Client: The target is an alpha/beta hydrolase fold protein from Gallibacterium anatis: MAQAVEFVRKNAKMLQVDPNNYSVWGASAGARMAAYIGSYGTQAFGTTQNSKPNSVIMLYTGHNDYNRQGEPATFVAIGEQDGIASPNVMKRRLEKLNEMGVPTEFHLYKNLGHGFALGTGTTAEGWEKQAVKFWQQQR

The starting minibinder is: RKFYLAATAVKDEDGKKLIFIVFVDPDFDSEEEARRILNDLATRVGRDAGLSPDEAKESVARLSAEVEDAVASQ

Computed backbone of the complex, before any changes:
């Protein structure tokens, strides 16, 4: 992921994108990767320049590490019955980010386990619409 | 572990914003399924952010291909 971010940022004009305004979204272990990029930037993963997203969207993961000096705005979606990832770990992480003044949202879905992806037909249906609204507020 | 990546951009008053979405195998039955779901999600995100259906699909296809080619070259 970090190398993909660096490529797009270095070629932003050719790709017609803004390199200074981006969000990183991830699911399961990918959400932990997104959170690490948010916490420490792309350079912690071997890029030549450092970059942090202005928001991170984390699906059904358990990730308790955070940078006390600053975090991007963080959105979490997770199922109440997730047997792999702990909702309580994520709730506690977001409480710490709130204490630092970081915008957060925590979405806990009833009767739902790990790996809901798009969430179609489940209690998580529409989670991506909420995440887009959250992300757009972080301009 | 193998990672699957999609990228898209949406235009607003402040310029184009980027989204990178990463999924990690083994949550999917195949690489083809993982890429399909990931592209569907990235397309939905673009539509939710204001792109037309055609624009959302094209943005995902273009940016994801560019990023995958660049990463594979490194």
């Amino acid at each position: 992921m970090a190398q993909a971010v660096e490529f797009v940022r270095k070629n932003a004009k050719m790709l017609q994108v803004d390199p200074n305004n981006y969000s990183v979204w991830g699911a399961s272990a990918g959400a932990r990767m997104a959170a690490y990029i948010g916490s420490y930037g792309t350079q912690a993963f071997g890029t030549t320049q450092n970059s942090k997203p202005n928001s991170v969207i984390m699906l059904y993961t358990g990730h308790n590490d955070y940078n006390r000096q600053g975090e991007p705005a963080t959105f979490v979606a997770i199922g109440e019955q997730d047997g792999i990832a702990s909702p309580n770990v994520m709730k506690r992480r977001l409480e710490k980010l709130n204490e630092m003044g970081v915008p957060t949202e925590f979405h806990l879905y009833k009767n739902l386990g790990h790996g809901f992806a798009l969430g179609t037909g489940t209690t998580a249906e529409g989670w991506e619409k909420q995440a887009v609204k959250f992300w757009q507020q972080q301009r | 572990r193998k990672f699957y990546l999609a990228a898209t951009a949406v235009k607003d008053e402040d310029g184009k914003k980027l989204i990178f979405i990463v999924f990690v195998d083994p949550d999917f039955d195949s690489e083809e399924e993982a890429r399909r779901i990931l592209n569907d999600l990235a397309t939905r995100v673009g539509r939710d952010a204001g792109l037309s259906p055609d624009e959302a699909k094209e943005s995902v296809a273009r940016l994801s291909a560019e990023v995958e080619d660049a990463v594979a070259s490194q």

Consultant: Every structure and binding verdict here comes from prediction, not measurement.

Client: How does Asp48Ala affect the starting binder? Asp48, in its first helix, touches target Val132, forms a salt bridge with Lys129 and lies near Glu128.

Consultant: It probably outperforms the start, and becomes the parent. Alanine still touches target Lys129 and Val132. Relieving repulsion from Glu128 may be worth more than the lost salt bridge.

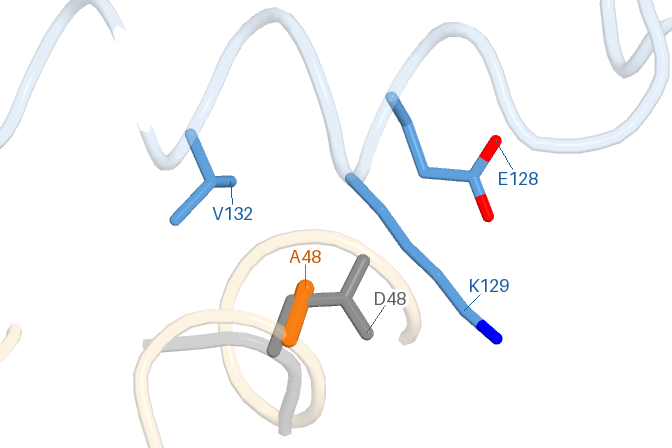
Asp48Ala beside target Glu128, Lys129 and Val132, with the old side chain gray, the new one orange and target residues blue. The close-ups each come from a single predicted structure, whose polar contacts are dashed; some don't hold up in repeat predictions, and the text doesn't count them.

Client: What's the verdict on Ile21Ala? The isoleucine, in the binder's second strand, rests against target Trp25.

Consultant: No real difference is predicted, so the parent stays. The binder shifts and alanine meets target Trp25 and Trp135, perhaps making up for its smaller size.

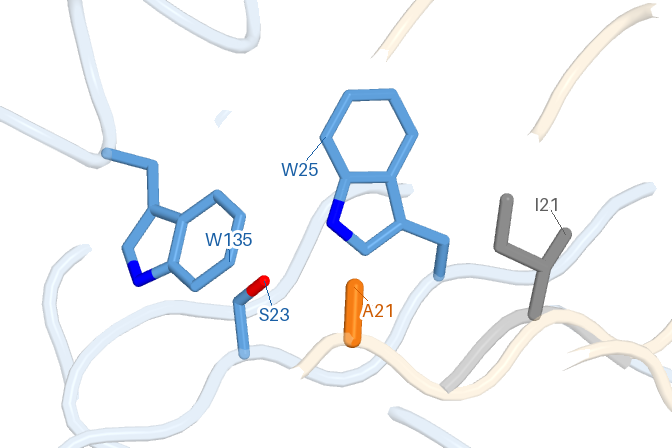
Ile21Ala near target Ser23, Trp25 and Trp135, with the old binder laid onto the new pose.

Client: Is Phe20Pro beneficial, detrimental or neutral? This strand residue contacts target Val5, Val8 and Tyr22, and its backbone pairs with Ser23 and Trp25.

Consultant: Neutral in the prediction, and not kept. Proline, lacking an amide hydrogen, retains only the backbone bond to target Ser23. In a shifted pose it touches Val8, Val17 and Tyr22, which may compensate.

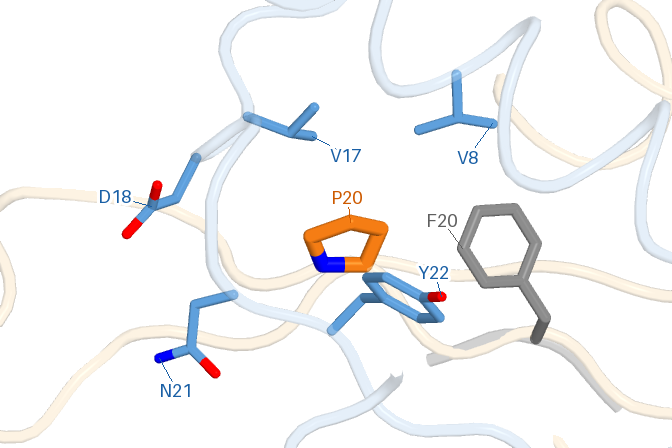
Phe20Pro among target Val8, Val17 and Tyr22, with the old binder overlaid on the new pose.

Client: Where does Leu18Gln belong: stronger, weaker or unchanged? On the same strand, leucine touches target Val8, Val17 and Tyr22, with backbone bonds to Asn21 and Ser23.

Consultant: Unchanged, as modelled, so the parent stands. The pose moves, and glutamine keeps target Val17 while bonding backbone to backbone with Asp18. That new pairing may offset the lost hydrophobic contact.

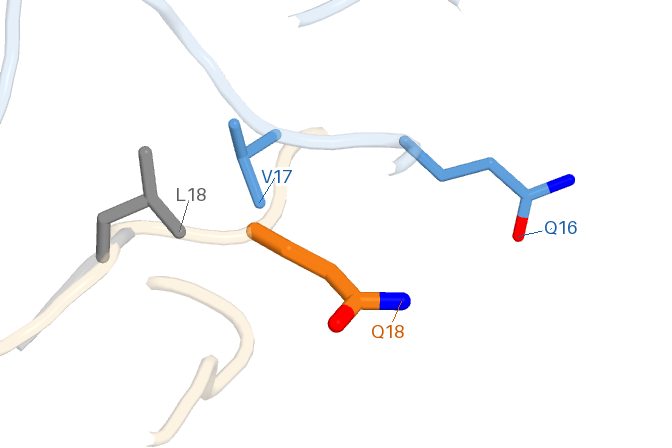
Leu18Gln near target Gln16 and Val17, with the old binder superimposed on the new pose.

Client: Weaker or stronger with Ile19Phe/Ile37Phe? Binder Ile19, in the strand, meets target Trp25 and Trp135; Ile37, in the first helix, meets target Leu118.

Consultant: Neither, by prediction, and the pair is dropped. With the binder repositioned, Phe19 faces target Val8, Arg9, Val17 and Tyr22 and pairs with Ser23, while binder Phe37 touches target Ala117 and Leu118. The strand seems to trade one set of partners for another.

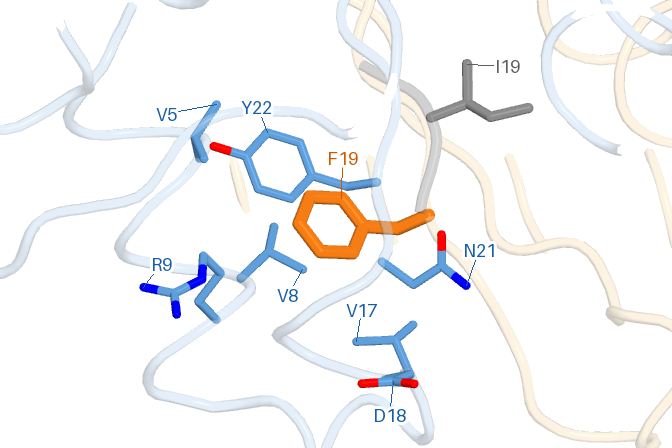
Ile19Phe among target Val8, Arg9, Val17 and Tyr22.

Client: How does Phe20Leu/Ser59Asn compare with the parent? Phe20 lies against target Val5, Val8 and Tyr22; Ser59, in the binder's second helix, has no steady partner.

Consultant: It probably matches the parent, which stays. Leucine instead contacts target Ser23, Trp25 and Trp135, without the old backbone bonds, and asparagine finds no lasting contact. Gains elsewhere, including binder Phe3 against target Ala29 and Gly30, may balance the losses.

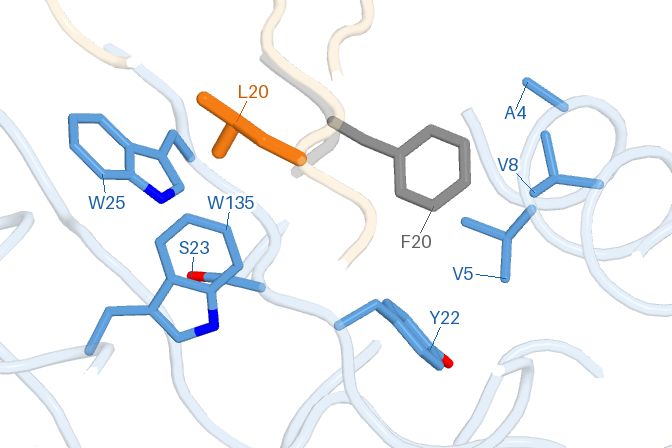
Phe20Leu with target Val8, Tyr22, Ser23, Trp25 and Trp135.

Client: What's the verdict on Val22Thr/Val67Leu? Binder Val22 touches target Met1 and Gly30 and makes backbone bonds to Trp25 and Ala27. Val67, in the second helix, grazes target Ala4 and Val8.

Consultant: Unfavorable: weaker predicted binding. Threonine only brushes target Met1 and Trp25 and loses the backbone bonds, although leucine settles against Ala4, Phe7 and Val8. A hydroxyl in a nonpolar spot may loosen the strand, but neither change is tested alone.

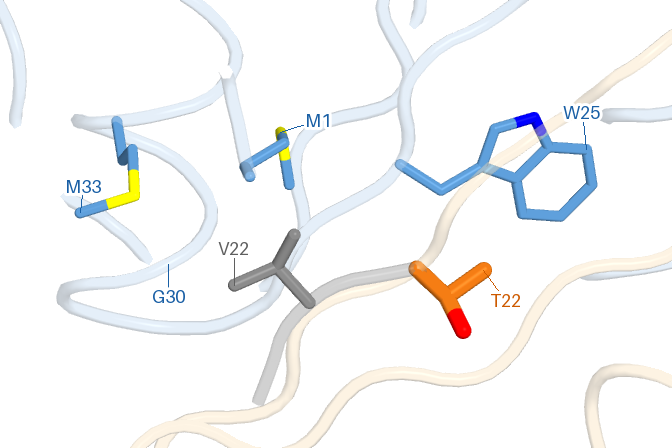
Val22Thr near target Met1, Trp25, Gly30 and Met33.

Client: Which label fits Lys17Met/Arg44Phe? Lys17, in a binder loop, touches target Asn21 and Trp135 and hydrogen-bonds to the Gln138 backbone. Arg44, in the first helix, contacts target Leu118 and Glu128 and hydrogen-bonds to Thr120.

Consultant: Detrimental, as computed. Methionine keeps target Asn21 and Trp135, and phenylalanine keeps only Leu118. Neither side chain can replace the hydrogen bonds, so either loss could contribute.

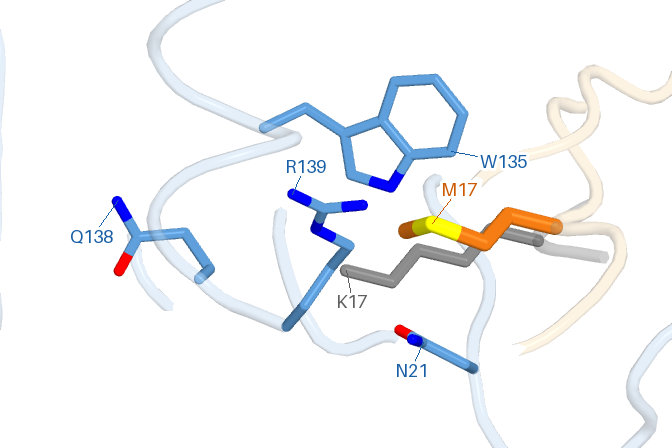
Lys17Met beside target Asn21, Trp135, Gln138 and Arg139.

Client: How would you sort Asp40Leu/Ala49Leu? Both sit in the first helix, where Asp40 touches target Leu118 and Ala49 skims target Val132, Trp135 and Gln136.

Consultant: As a weaker binder, by prediction. Leu40 keeps target Leu118 and Leu49 presses against target Val132 and Gln136, but binder Val10 leaves target Trp135 and binder Phe20 leaves target Tyr22. Bulk at 49 may nudge the binder away, though the paired change leaves that uncertain.

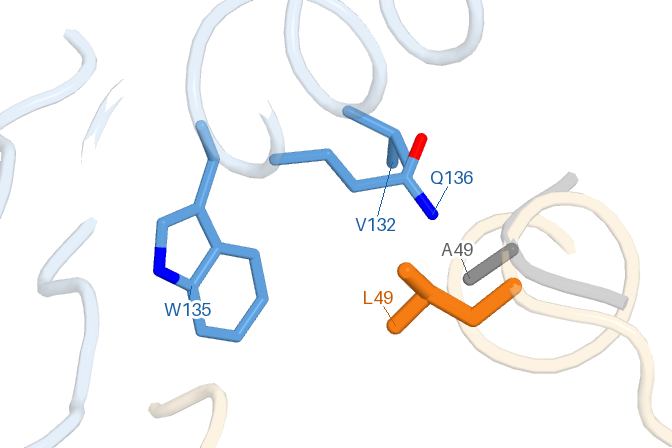
Ala49Leu beside target Val132, Trp135 and Gln136.

Client: Weaker or stronger with Asp25Met? This aspartate, late in the second strand, makes no consistent target contact.

Consultant: Stronger in the prediction, making this the new parent. The pose shifts, and methionine reaches target Ala27 and Ala117. A flexible, nonpolar side chain plausibly covers these small hydrophobic residues better than a short, charged one.

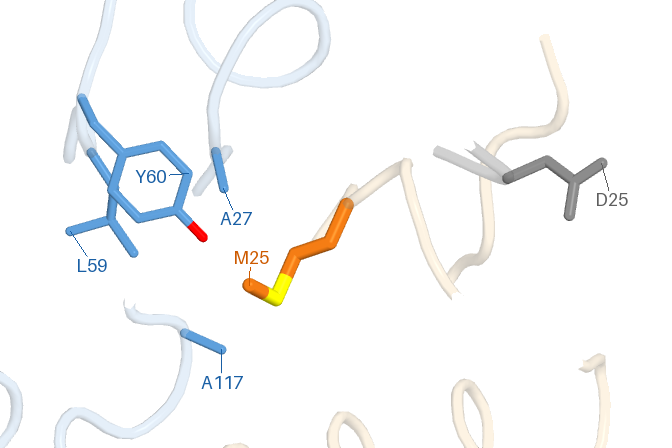
Asp25Met near target Ala27, Leu59, Tyr60 and Ala117, with the old binder laid onto the new pose.

Client: How does Arg44Pro fare against that parent? The arginine now lies along target Leu118 and Glu128.

Consultant: It probably underperforms by a wide margin. Proline keeps only target Leu118, and binder Ile37 and Asp40 both lose that residue. Proline likely distorts the helix, disturbing its neighbors too.

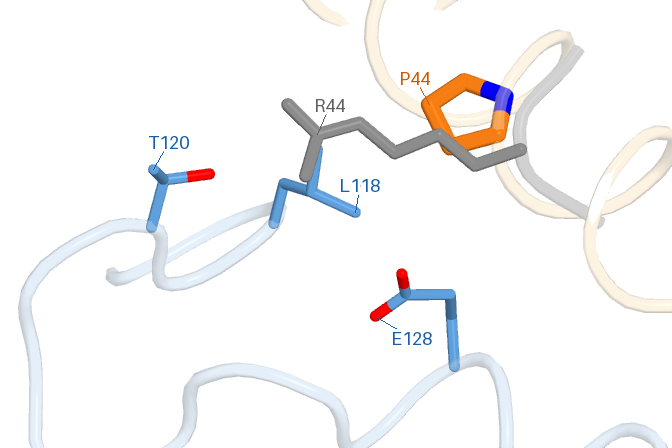
Arg44Pro with target Leu118, Thr120 and Glu128.

Client: And the verdict on Lys17Val? In this parent, the lysine touches target Asp18.

Consultant: Unfavorable: binding is expected to weaken. The new valine contacts the target's Val17 instead. A long, positive side chain may suit the neighborhood of acidic Asp18 better.

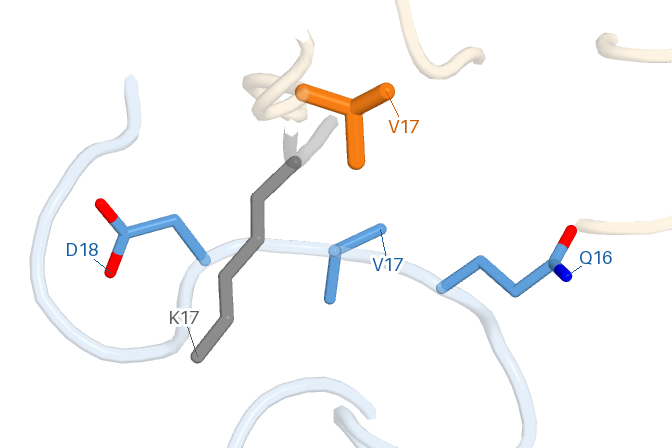
Lys17Val near target Gln16, Val17 and Asp18, with the old binder overlaid on the new pose.

Client: Beneficial, detrimental or neutral for Phe20Ile? Phenylalanine now contacts target Val5, Val8, Arg9, Val17 and Tyr22, and pairs with Ser23.

Consultant: Strongly detrimental, as modelled. Isoleucine keeps target Val5, Val8 and the Ser23 bond but loses the rest, suggesting it cannot span the patch as the ring does. Proline and leucine are tolerated in the earlier parent, so this need seems to depend on the pose or surrounding sequence.

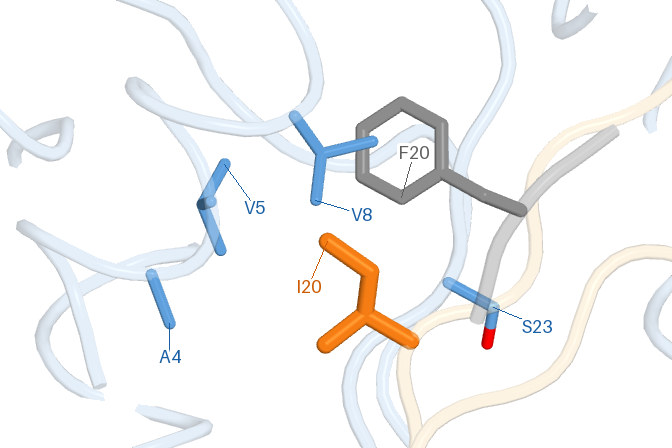
Phe20Ile near target Ala4, Val5, Val8 and Ser23, with the old binder superimposed on the new pose.

Client: Which bin for Ile21Ala/Ala49Gly? Binder Ile21 now touches target Ser23, Trp25 and Trp135, while Ala49 lightly meets target Val132, Trp135 and Gln136.

Consultant: A stronger predicted binder, and the new parent. Ala21 sits against both target tryptophans, and the backbones of binder Gly49 and Lys11 hydrogen-bond to target Gln136. Binder Phe20 also gains a backbone bond to target Asn21. Smaller residues may allow a closer approach. Ile21Ala alone is neutral, but in a different parent, so glycine cannot take sole credit.

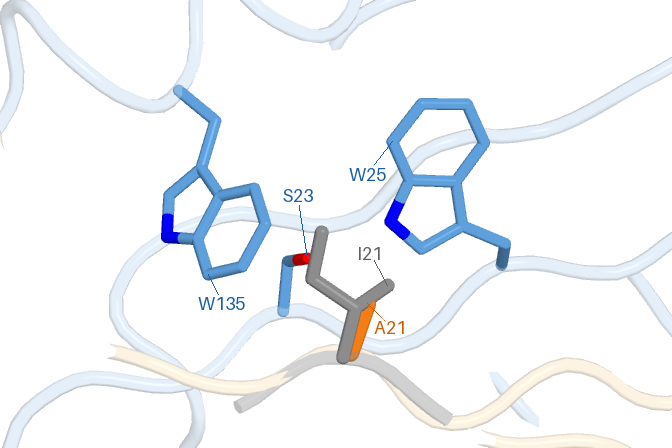
Ile21Ala beside target Ser23, Trp25 and Trp135.

Client: Weaker or stronger with Leu5Ile/Val22Ser? Leu5, in the first strand, grazes target Met1 and Ala4. Binder Val22 touches target Met1 and Val5 and pairs with Ser23 and Trp25.

Consultant: Weaker, the prediction says. Isoleucine sits more firmly on target Met1 and Ala4, while serine keeps the backbone bonds but loses valine's nonpolar contacts. As with threonine, polarity at 22 is the likely cost, though again it isn't isolated.

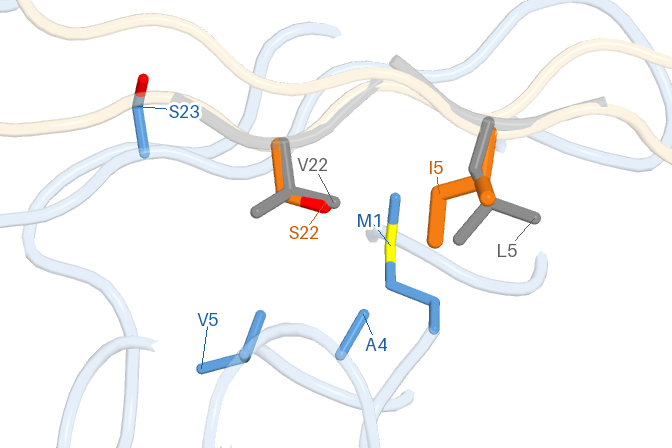
Leu5Ile/Val22Ser with target Met1, Ala4, Val5 and Ser23.

Client: How does Lys11His compare with the parent? This first-strand lysine hydrogen-bonds through its backbone to target Gln136.

Consultant: It probably matches the parent, and isn't kept. Histidine preserves the bond, presumably because the side chain plays no part in it.

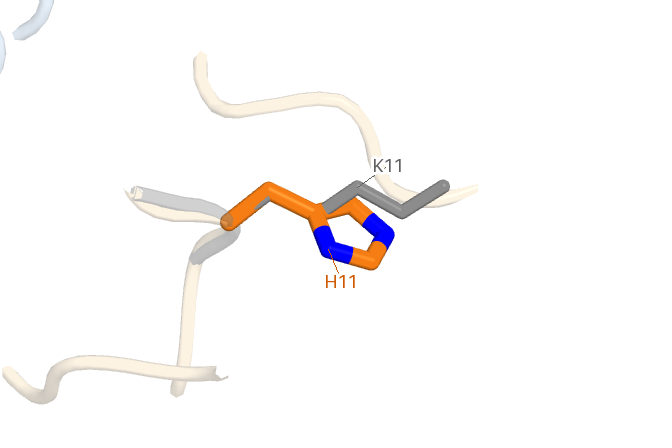
Lys11His, with no target residue close enough to be drawn.

Client: Which design is best overall?

Consultant: Asp48Ala/Asp25Met/Ile21Ala/Ala49Gly, predicted to bind far better than the start, with a confidently modelled interface. Its sequence is: RKFYLAATAVKDEDGKKLIFAVFVMPDFDSEEEARRILNDLATRVGRAGGLSPDEAKESVARLSAEVEDAVASQ

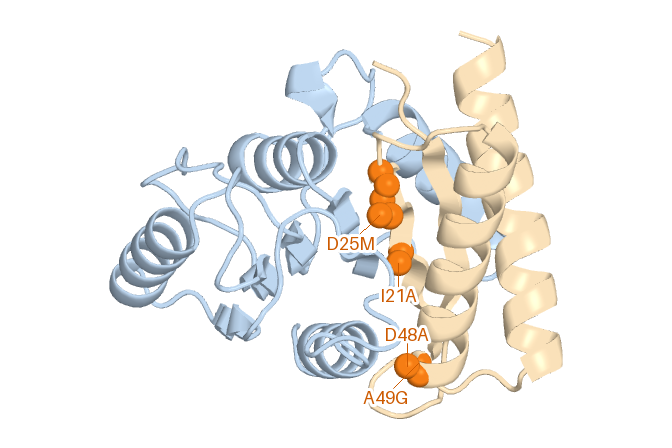
The final complex, with the target pale blue, the binder pale orange and side chains that differ from the start as orange spheres.

Client: What does this target want from a binder?

Consultant: The predictions favor a strand, binder positions 18 to 25, whose backbone pairs with target Asn21, Ser23, Trp25 and Ala27. In the final pose they favor phenylalanine at 20 against target Val8, Val17 and Tyr22, probably a nonpolar residue at 22 against target Met1 and Val5, and methionine at 25 reaching target Ala27 and Ala117. Just before the strand, lysine at 17 suits target Asp18.

They also favor an unbroken helix over target Leu118, with arginine at binder position 44 and alanine at 48, and small residues together at 21 and 49 near target Trp135 and Gln136. They argue against proline at 44, isoleucine at 20, valine at 17 and aspartate at 25 or 48. Less certainly, since the evidence comes from paired changes, they disfavor polar residues at 22 and bulk at 49.